# Designing an antibody Fv against a methyltransferase type 11 domain

The target is a methyltransferase type 11 domain-containing protein from *Caldiarchaeum subterraneum*.

Target sequence: MRKNVDDVAYLDYDTLSEGYDELYGDEQRAKHHHAVDRVREPVSRVCDAGCGTALFLETIRSRLGPVDYVGFDTAANMLAKAASRADAYTHLVQADANHMPFRCKVFSHLFCLTVIHHLNPQQFIREAHRTTTTKIIISQHKRLTPRLTGHPAEENETVDEIITIKPEPL

Starting Fv, numbered sequentially along each chain: VH: QVQLVQSGAEVKKPGSSVKVSCKASGGSFSNRPISWVRQAPGQGLEWMGGILPVIDVTNYAQKFQGRVTITADESTSTAYMELSSLRSEDTAVYYCARSGPDTYGLAFWGQGTLVTVSS VL: DIQMTQSPSSLSASVGDRVTITCRASQSIMYLLNWYQQKPGKAPKLLIYAADNLQSGVPSRFSGSGSGTDFTLTISSLQPEDFATYYCQQILGQDITFGQGTKVEIK

Here is the predicted structure of the unmutated complex.
Amino acid sequence: MRKNVDDVAYLDYDTLSEGYDELYGDEQRAKHHHAVDRVREPVSRVCDAGCGTALFLETIRSRLGPVDYVGFDTAANMLAKAASRADAYTHLVQADANHMPFRCKVFSHLFCLTVIHHLNPQQFIREAHRTTTTKIIISQHKRLTPRLTGHPAEENETVDEIITIKPEPL
Amino acid sequence: QVQLVQSGAEVKKPGSSVKVSCKASGGSFSNRPISWVRQAPGQGLEWMGGILPVIDVTNYAQKFQGRVTITADESTSTAYMELSSLRSEDTAVYYCARSGPDTYGLAFWGQGTLVTVSS
Amino acid sequence: DIQMTQSPSSLSASVGDRVTITCRASQSIMYLLNWYQQKPGKAPKLLIYAADNLQSGVPSRFSGSGSGTDFTLTISSLQPEDFATYYCQQILGQDITFGQGTKVEIK
């Protein structure tokens, strides 16, 4: 199915949920590979904050194998489409990244991929520190606001930059 | 290392419910998903659903949506599967199973619980 | 919903024979396929995970291959203890599904 990339700019995010993977997939996969390239430590459980249709799961399975993947998003229609990708090690939750419904230190790695401009960055990062033991990986658009500041960022060929943070102990 | 011990066989009437328990030992109960799989006599394996106890998130197979409830009690390291509105075709052995830390597959299985539904 | 079709449904073979069981998915599942062995009266036992990875403690005569839609379990030299039913399992789709099983009988 060929996408009409130039026409996508007028459609709102909720309306695009059914065609999203076809229209944005290659760009998102490049960002996903860059994010997973930041993983150097053993992975036990990953969190995909703002997972959308869970396209990132494809990369997690191919690069990291059968780790437990927890994806959450506020958008019910995105999670409905994400469910078609779910397996026995995929756990989908409707939730707000600023107030995560998880215990402290339950994820080894947390990813926030092209989502932070929809969030309060300071509330999000406090929750990411609270829930994550090993590494927080944020891919954020170089031009969109709000965004996380005060951290070194690595650029790549995509429109995003990557911030990697070691979570503070409790 | 991981052991899963299930509750004993049950005989039920149509229209009733059954609740099967699965007690885990020899490893962390909460940190890996626990699945429920059934097998009718002479038939194949059928996944019913599962739970990841540490975040209390369940997934159910569409066939069982609305009839099955899977729960976990971390204080006793026990998972439960309850199937309601029982019919004769629900007669089966019900297994709990758990994946290993580094595998996609269900590496650890309970001994199975025979549930017989007869009028 | 992803359907898994195993072939054959049953077979008889002699000790020492090479046995091949196939599993076909209704759509691509990449490498997300497991194989299980089940002996009568026992719970299933994981043999192969992620298409071609041998589970710890499983004899090396068992191997798996394939990706996408077509997968194969091979027993290179059948032993008496390999009398069992074998199931494939896909783990990509929302509903995890098993193949219908292949019964292997020893002559």

All structures and outcomes here are computed predictions, and none is confirmed by experiment.

## Design 1

VH Asn59 hydrogen-bonds to the backbone of target Thr90, and VL Ile91 packs against target Tyr89. What follows from VH p.Asn59Asp with VL p.Ile91Arg?

The design is far inferior to the start by the score, with no reliable binding pose. Aspartate cannot donate a hydrogen bond as asparagine does, and arginine brings charge into a nonpolar contact, so either could be responsible.

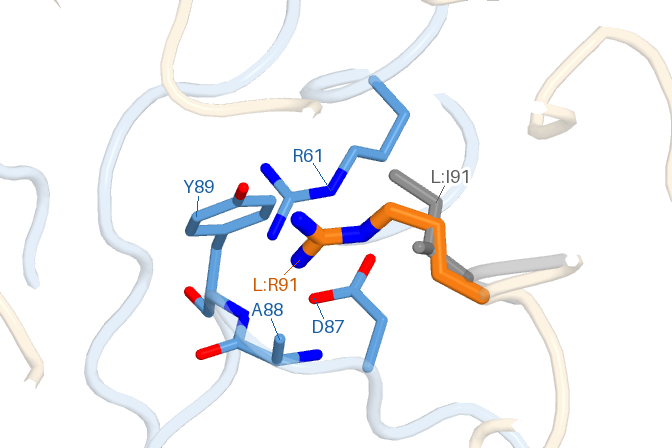
VL p.Ile91Arg, laid onto the starting pose near target Ala88 and Tyr89, with the old side chain gray, the new one orange and target residues blue. Each close-up shows one of several predicted models, with close polar atoms joined by dashes; the discussion ignores those that don't recur across predictions.

## Design 2

The backbone of VH Asn31 bonds to target Arg45, VH Leu52 rests on target His91, and VL Leu32 grazes target Arg61. How do VH p.Asn31Arg, VH p.Leu52Ile and VL p.Leu32Ile fare together?

They make a much poorer predicted binder, whose placement is uncertain. Arg31 may repel target Arg45, though isoleucine's earlier branching could also disturb either leucine site.

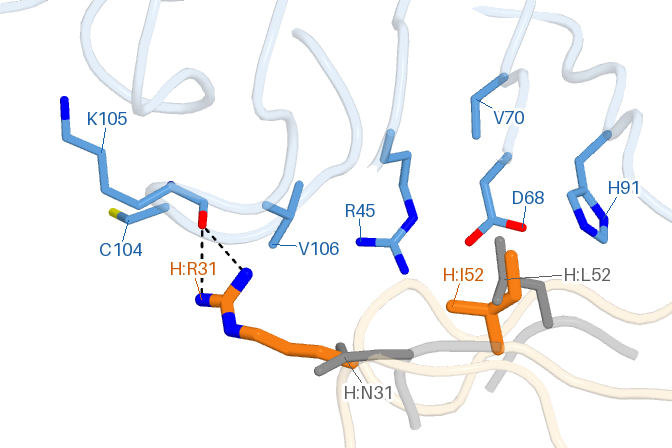
VH p.Asn31Arg and p.Leu52Ile near target Arg45, Asp68 and His91.

## Design 3

VH Asp102 and Leu106, both in CDR-H3, have no lasting contact with the target. What do VH p.Asp102Ile and p.Leu106Trp do?

By the score the result is far inferior, and no dependable pose emerges. The old contacts offer no explanation, but these residues may help shape the loop.

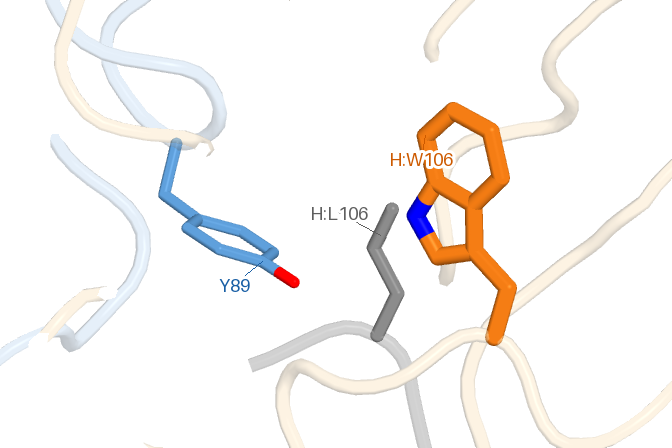
VH p.Leu106Trp with target Tyr89.

## Design 4

VH Val54 touches target Val106. VH Tyr104 lies against target Gly65, Pro66 and Tyr89, bonding to Tyr89 through its backbone. What comes of VH p.Val54Ile with p.Tyr104Phe?

This is a better predicted binder and becomes the running best. Ile54 additionally reaches target Arg45 and Arg103, with a backbone hydrogen bond to the latter. Phe104 keeps its backbone bond and packs on target Pro66 and Val67, while VL Tyr31 loses a bond to the backbone of target Arg61. Wider nonpolar packing plausibly helps, though neither change is tested alone.

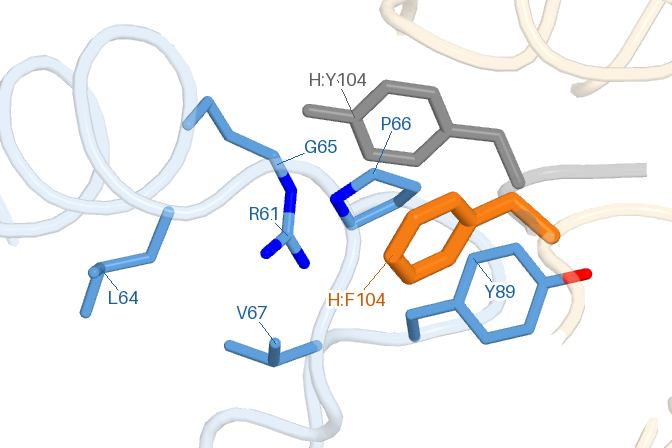
VH p.Tyr104Phe among target Gly65, Pro66, Val67 and Tyr89.

## Design 5

VH Arg32 forms a salt bridge with target Asp68, and VH Leu52 sits on target His91. How does the running best respond to VH p.Arg32Gln and p.Leu52Phe?

It becomes a far poorer predicted binder and cannot be placed with confidence. Neutral glutamine gives up the charge pair, and phenylalanine may fit leucine's space badly.

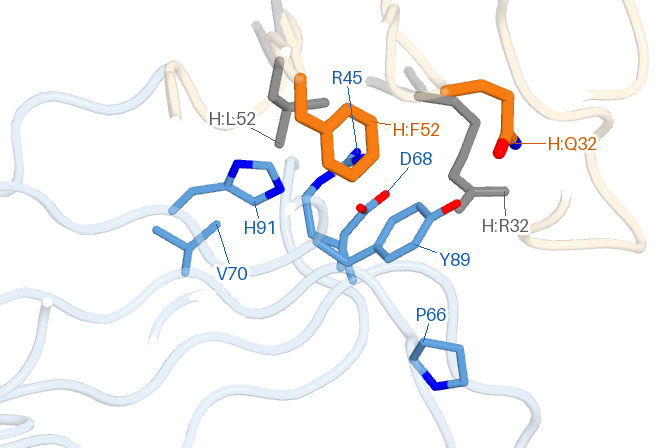
VH p.Arg32Gln and p.Leu52Phe, laid onto the earlier pose near target Asp68 and His91.

## Design 6

VH Asn31 has its backbone bond to target Arg45, VH Pro33 touches target Asp68, Tyr89 and His91, and VH Ser99 now hydrogen-bonds to Tyr89. What is the effect of VH p.Asn31Glu, p.Pro33Val and p.Ser99Val?

The trio is superior by the score and is carried forward. Glu31 adds a salt bridge to Arg45, and both valines pack on Tyr89. VH Leu52 and Phe104 reach Asp68, and VH Asn59 bonds to the backbone of target Ala88. Phe104 loses its backbone bond, and VL Ile91 leaves target Pro66. Charge pairing and nonpolar cover for the tyrosine ring may both contribute.

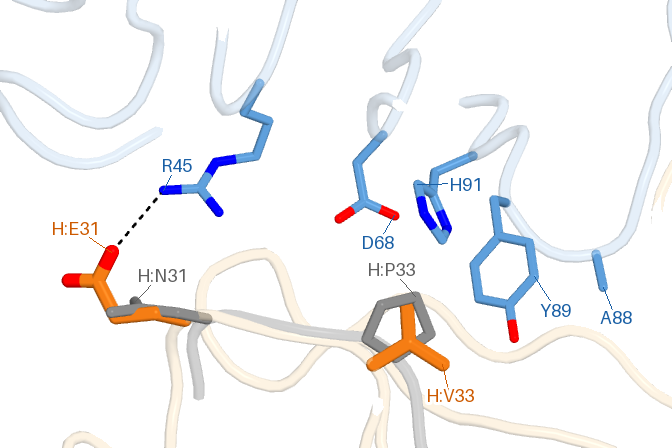
VH p.Asn31Glu and p.Pro33Val near target Arg45, Asp68 and Tyr89.

## Design 7

VH Leu52 now contacts target Asp68 and His91, and VL Met30 lies against target Arg61 and Ser62. Where do VH p.Leu52Trp and VL p.Met30Glu lead?

They lead to a much poorer predicted binder without a trustworthy pose. Isoleucine, phenylalanine and tryptophan at VH 52 all accompany large losses, suggesting a site fitted to leucine's shape, although each comes with other changes.

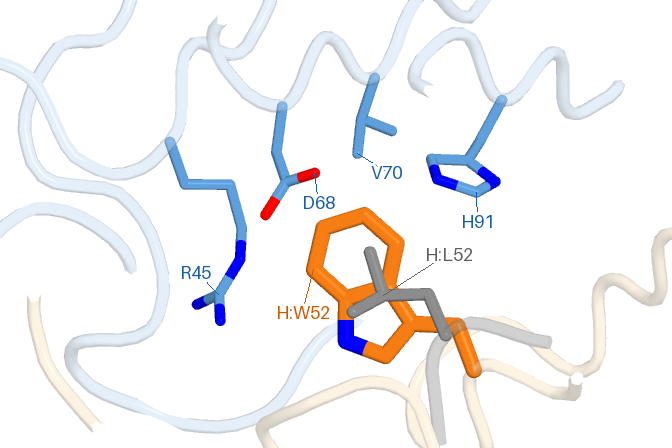
VH p.Leu52Trp near target Asp68, Val70 and His91.

## Design 8

VH Val57 packs against target His91, while VL Leu92 only brushes target Asp87. What happens with VH p.Val57Thr and VL p.Leu92Ala?

A better predicted binder results, and it takes over as the running best. Thr57 keeps the packing and adds a hydrogen bond to His91, while Ala92 stays peripheral. VH Ile55 trades His91 for target Phe107, VL Tyr31 gains target Pro66, and VH Ile54 loses its backbone bond. A hydroxyl on a valine-sized side chain probably suits the polar histidine ring, but the alanine may share the credit.

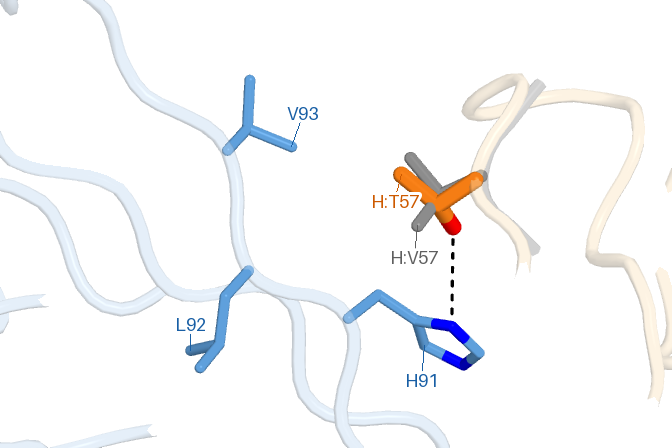
VH p.Val57Thr beside target His91, Leu92 and Val93.

## Design 9

VH Asp102 still lacks a steady target contact, and VL Ile96 rests on target Ala88 and Tyr89. What do VH p.Asp102Gly and VL p.Ile96Leu bring?

The pair is far inferior by the score. Leu96 keeps both contacts and Gly102 makes no steady ones. VL Met30 gains target Ser62 as VL Tyr31 loses target Pro66. Such small shifts hardly explain the drop; as in design 3, removing Asp102 may unsettle CDR-H3.

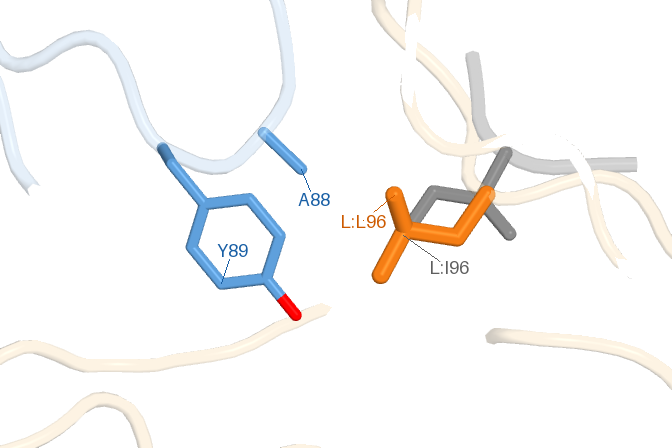
VL p.Ile96Leu with target Ala88 and Tyr89.

## Design 10

VL Gln94 skims target Ala83, Ser84 and Ala86 to Ala88, while VL Ile96 packs on Ala88 and Tyr89. What if VL p.Ile96Leu is paired with VL p.Gln94Lys?

The design is a poorer predicted binder than the running best. Lys94 remains marginal, Leu96 holds the same partners, and VL Tyr31 again loses target Pro66. Both designs with Leu96 lose ground, hinting that isoleucine's shape matters.

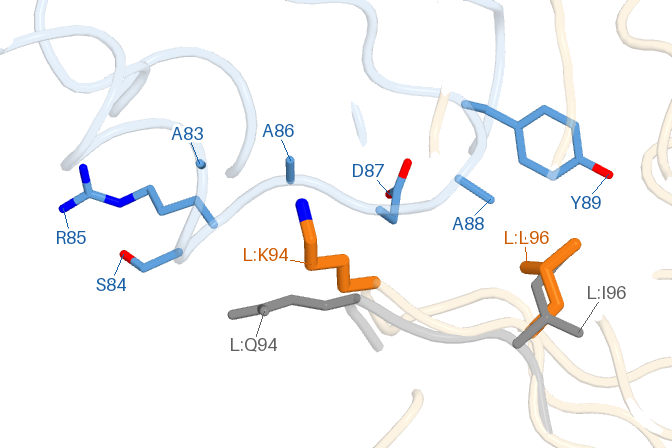
VL p.Gln94Lys and p.Ile96Leu along target Ala83 to Tyr89.

## Design 11

In the running best, VH Glu31 holds target Arg45 by a backbone bond, its salt bridge no longer evident, and VH Pro53 grazes target Arg103. How do VH p.Glu31Asp and p.Pro53Ala compare?

They are about level by the score, so the running best stands. Asp31 preserves the charge and the bond, and Ala53 gains a backbone bond to Arg103. Both changes seem tolerated, unless their effects cancel.

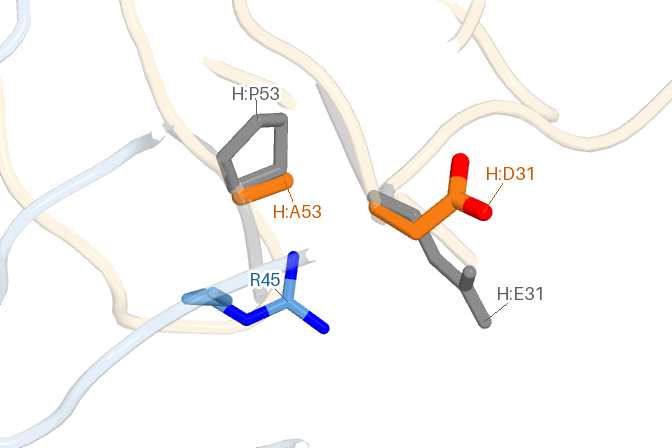
VH p.Glu31Asp and p.Pro53Ala with target Arg45.

## Design 12

VH Val99 packs on target Tyr89, and VL Ala92 lightly touches target Asp87. What results from VH p.Val99Trp and VL p.Ala92His?

The score rates this design inferior. Trp99 packs on target Pro66 and Tyr89 and hydrogen-bonds to the latter, VH Phe104 gains target Gly65, and His92 remains peripheral. However, VH Arg32 loses its salt bridge, VL Tyr31 leaves Pro66, and VL Ile91 leaves Tyr89. The bulky ring probably wins its contacts by displacing others.

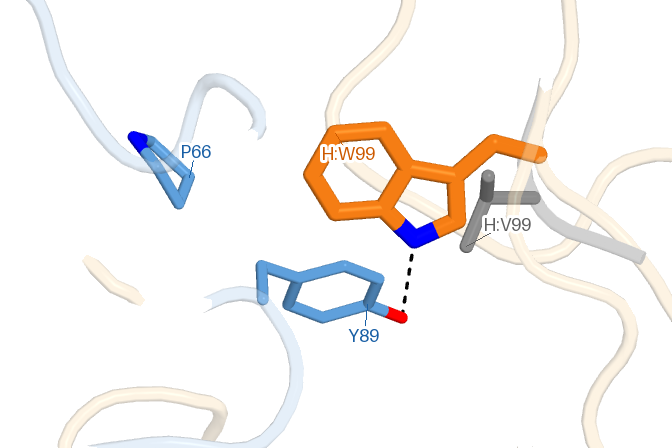
VH p.Val99Trp with target Pro66 and Tyr89.

## Design 13

VH Pro53 sits at the edge of target Arg103, and VH Asn59 bonds to the backbone of target Ala88 and Thr90. What is the outcome of VH p.Pro53Trp with p.Asn59Tyr?

Predicted binding is far poorer, and the pose is unresolved. Either ring could crowd the interface. Like aspartate in design 1, tyrosine also removes the amide that appears suited to this stretch of target backbone.

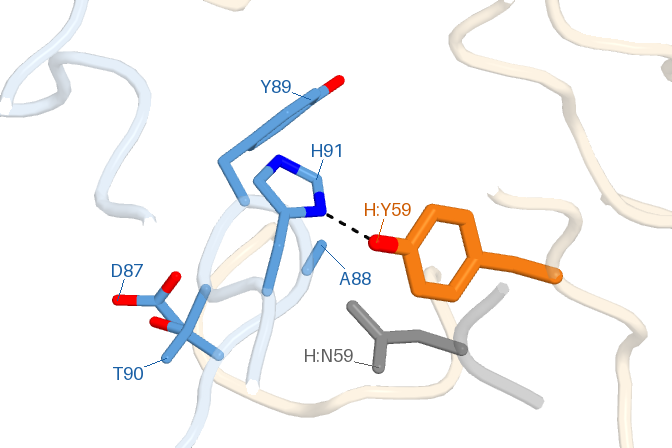
VH p.Asn59Tyr near target Ala88, Tyr89 and Thr90.

## Design 14

VH Pro53 has only slight contact with target Arg103, as does VL Gly93 with target Ala86 to Ala88. How do VH p.Pro53Asp and VL p.Gly93Ala perform?

Together they are far inferior by the score. Asp53 forms a salt bridge with Arg103 and Ala93 stays marginal, but VH Leu52 loses target Asp68 and VH Asn59 loses its Ala88 bond. Replacing proline or glycine may reshape a loop, costing more than the charge pair returns.

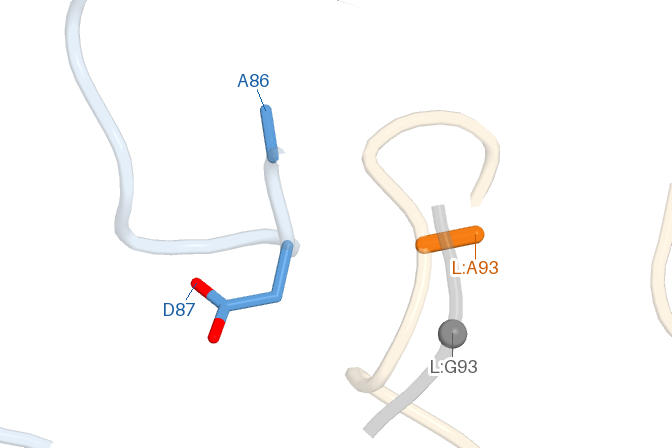
VL p.Gly93Ala beside target Ala86 and Asp87.

## Design 15

VH Thr57 both packs on and hydrogen-bonds to target His91, and VL Leu32 touches target Pro66. What follows from VH p.Thr57Glu and VL p.Leu32Val?

This design is a much poorer predicted binder. Glu57 packs on target His91 and Val93 without the hydrogen bond. Val32 loses its contact, and VL Tyr31 loses target Arg61 and Pro66. VH Ile54 regains its backbone bond, and VH Ile55 returns from target Phe107 to His91. The loss may reflect a charge in a snug site, a weakened VL grip, or both.

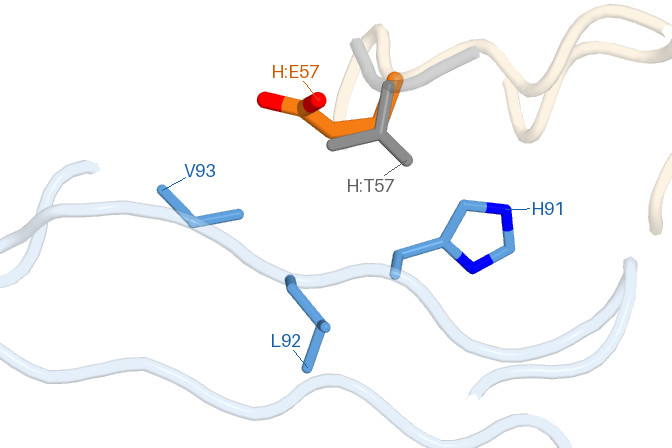
VH p.Thr57Glu beside target His91 and Val93.

## Design 16

VH Ile55 packs against target Arg45, Val70, Phe102 and Phe107, and VL Gly93 skirts target Ala86 to Ala88. What do VH p.Ile55Val and VL p.Gly93Asp produce?

The outcome is inferior by the score. Val55 keeps only Val70 and Phe102, and Asp93 barely engages. VL Ile91 and Gln94 gain contacts at Ala88 and Ala86, respectively, but VH Trp47 and Asn59 lose Ala88, and VH Leu52 loses target Asp68. Valine probably underfills the hydrophobic patch, and Asp93 may be unwelcome near target Asp87. As in design 14, losing the glycine could also matter.

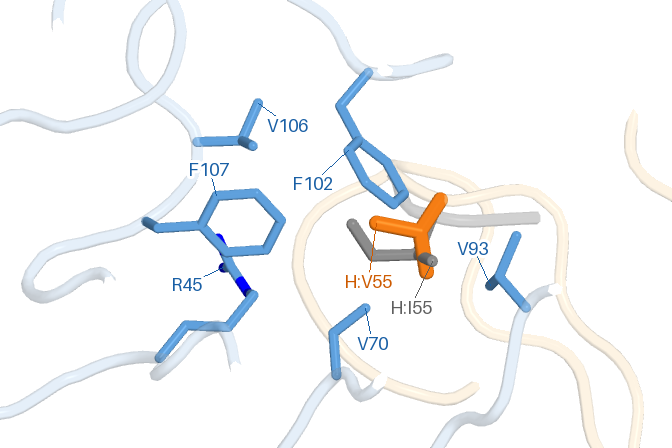
VH p.Ile55Val among target Arg45, Val70, Phe102 and Phe107.

## The overall best and what the target asks for

Design 8 is the overall best, a far better predicted binder than the start, with a confidently modelled interface. It carries VH p.Asn31Glu, p.Pro33Val, p.Val54Ile, p.Val57Thr, p.Ser99Val and p.Tyr104Phe, plus VL p.Leu92Ala.

Final sequence: VH: QVQLVQSGAEVKKPGSSVKVSCKASGGSFSERVISWVRQAPGQGLEWMGGILPIIDTTNYAQKFQGRVTITADESTSTAYMELSSLRSEDTAVYYCARVGPDTFGLAFWGQGTLVTVSS VL: DIQMTQSPSSLSASVGDRVTITCRASQSIMYLLNWYQQKPGKAPKLLIYAADNLQSGVPSRFSGSGSGTDFTLTISSLQPEDFATYYCQQIAGQDITFGQGTKVEIK

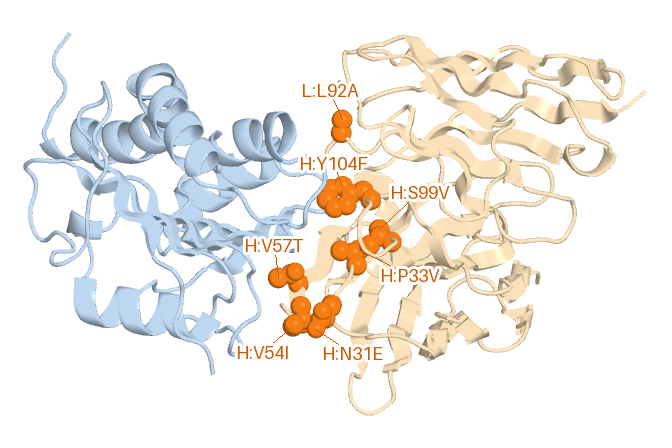
The final complex, with the target pale blue, the binder pale orange and side chains that differ from the start as orange spheres.

Because changes come in groups, preferences at single positions are inferences. The predictions favor nonpolar packing around target Tyr89, from valines at VH 33 and 99, VH Phe104 and isoleucines at VL 91 and 96. VL Tyr31 and Leu32 cover target Pro66. Isoleucines at VH 54 and 55 suit the patch around target Val70, Phe102, Val106 and Phe107, and VH Leu52 fits against target Asp68 and His91.

The favored polar partners are VH Arg32 for target Asp68, VH Glu74 for target Arg103, an acidic VH 31 near target Arg45, VH Thr57 for target His91, and VH Asn59 for the backbone of target Ala88 and Thr90.

The predictions argue against large rings at VH 52, 53, 59, 99 and 106, new charges in packed sites, and shortening VH Ile55 or VL Leu32. They also favor keeping VH Asp102 and VL Gly93, which hardly touch the target but may hold their loops in shape.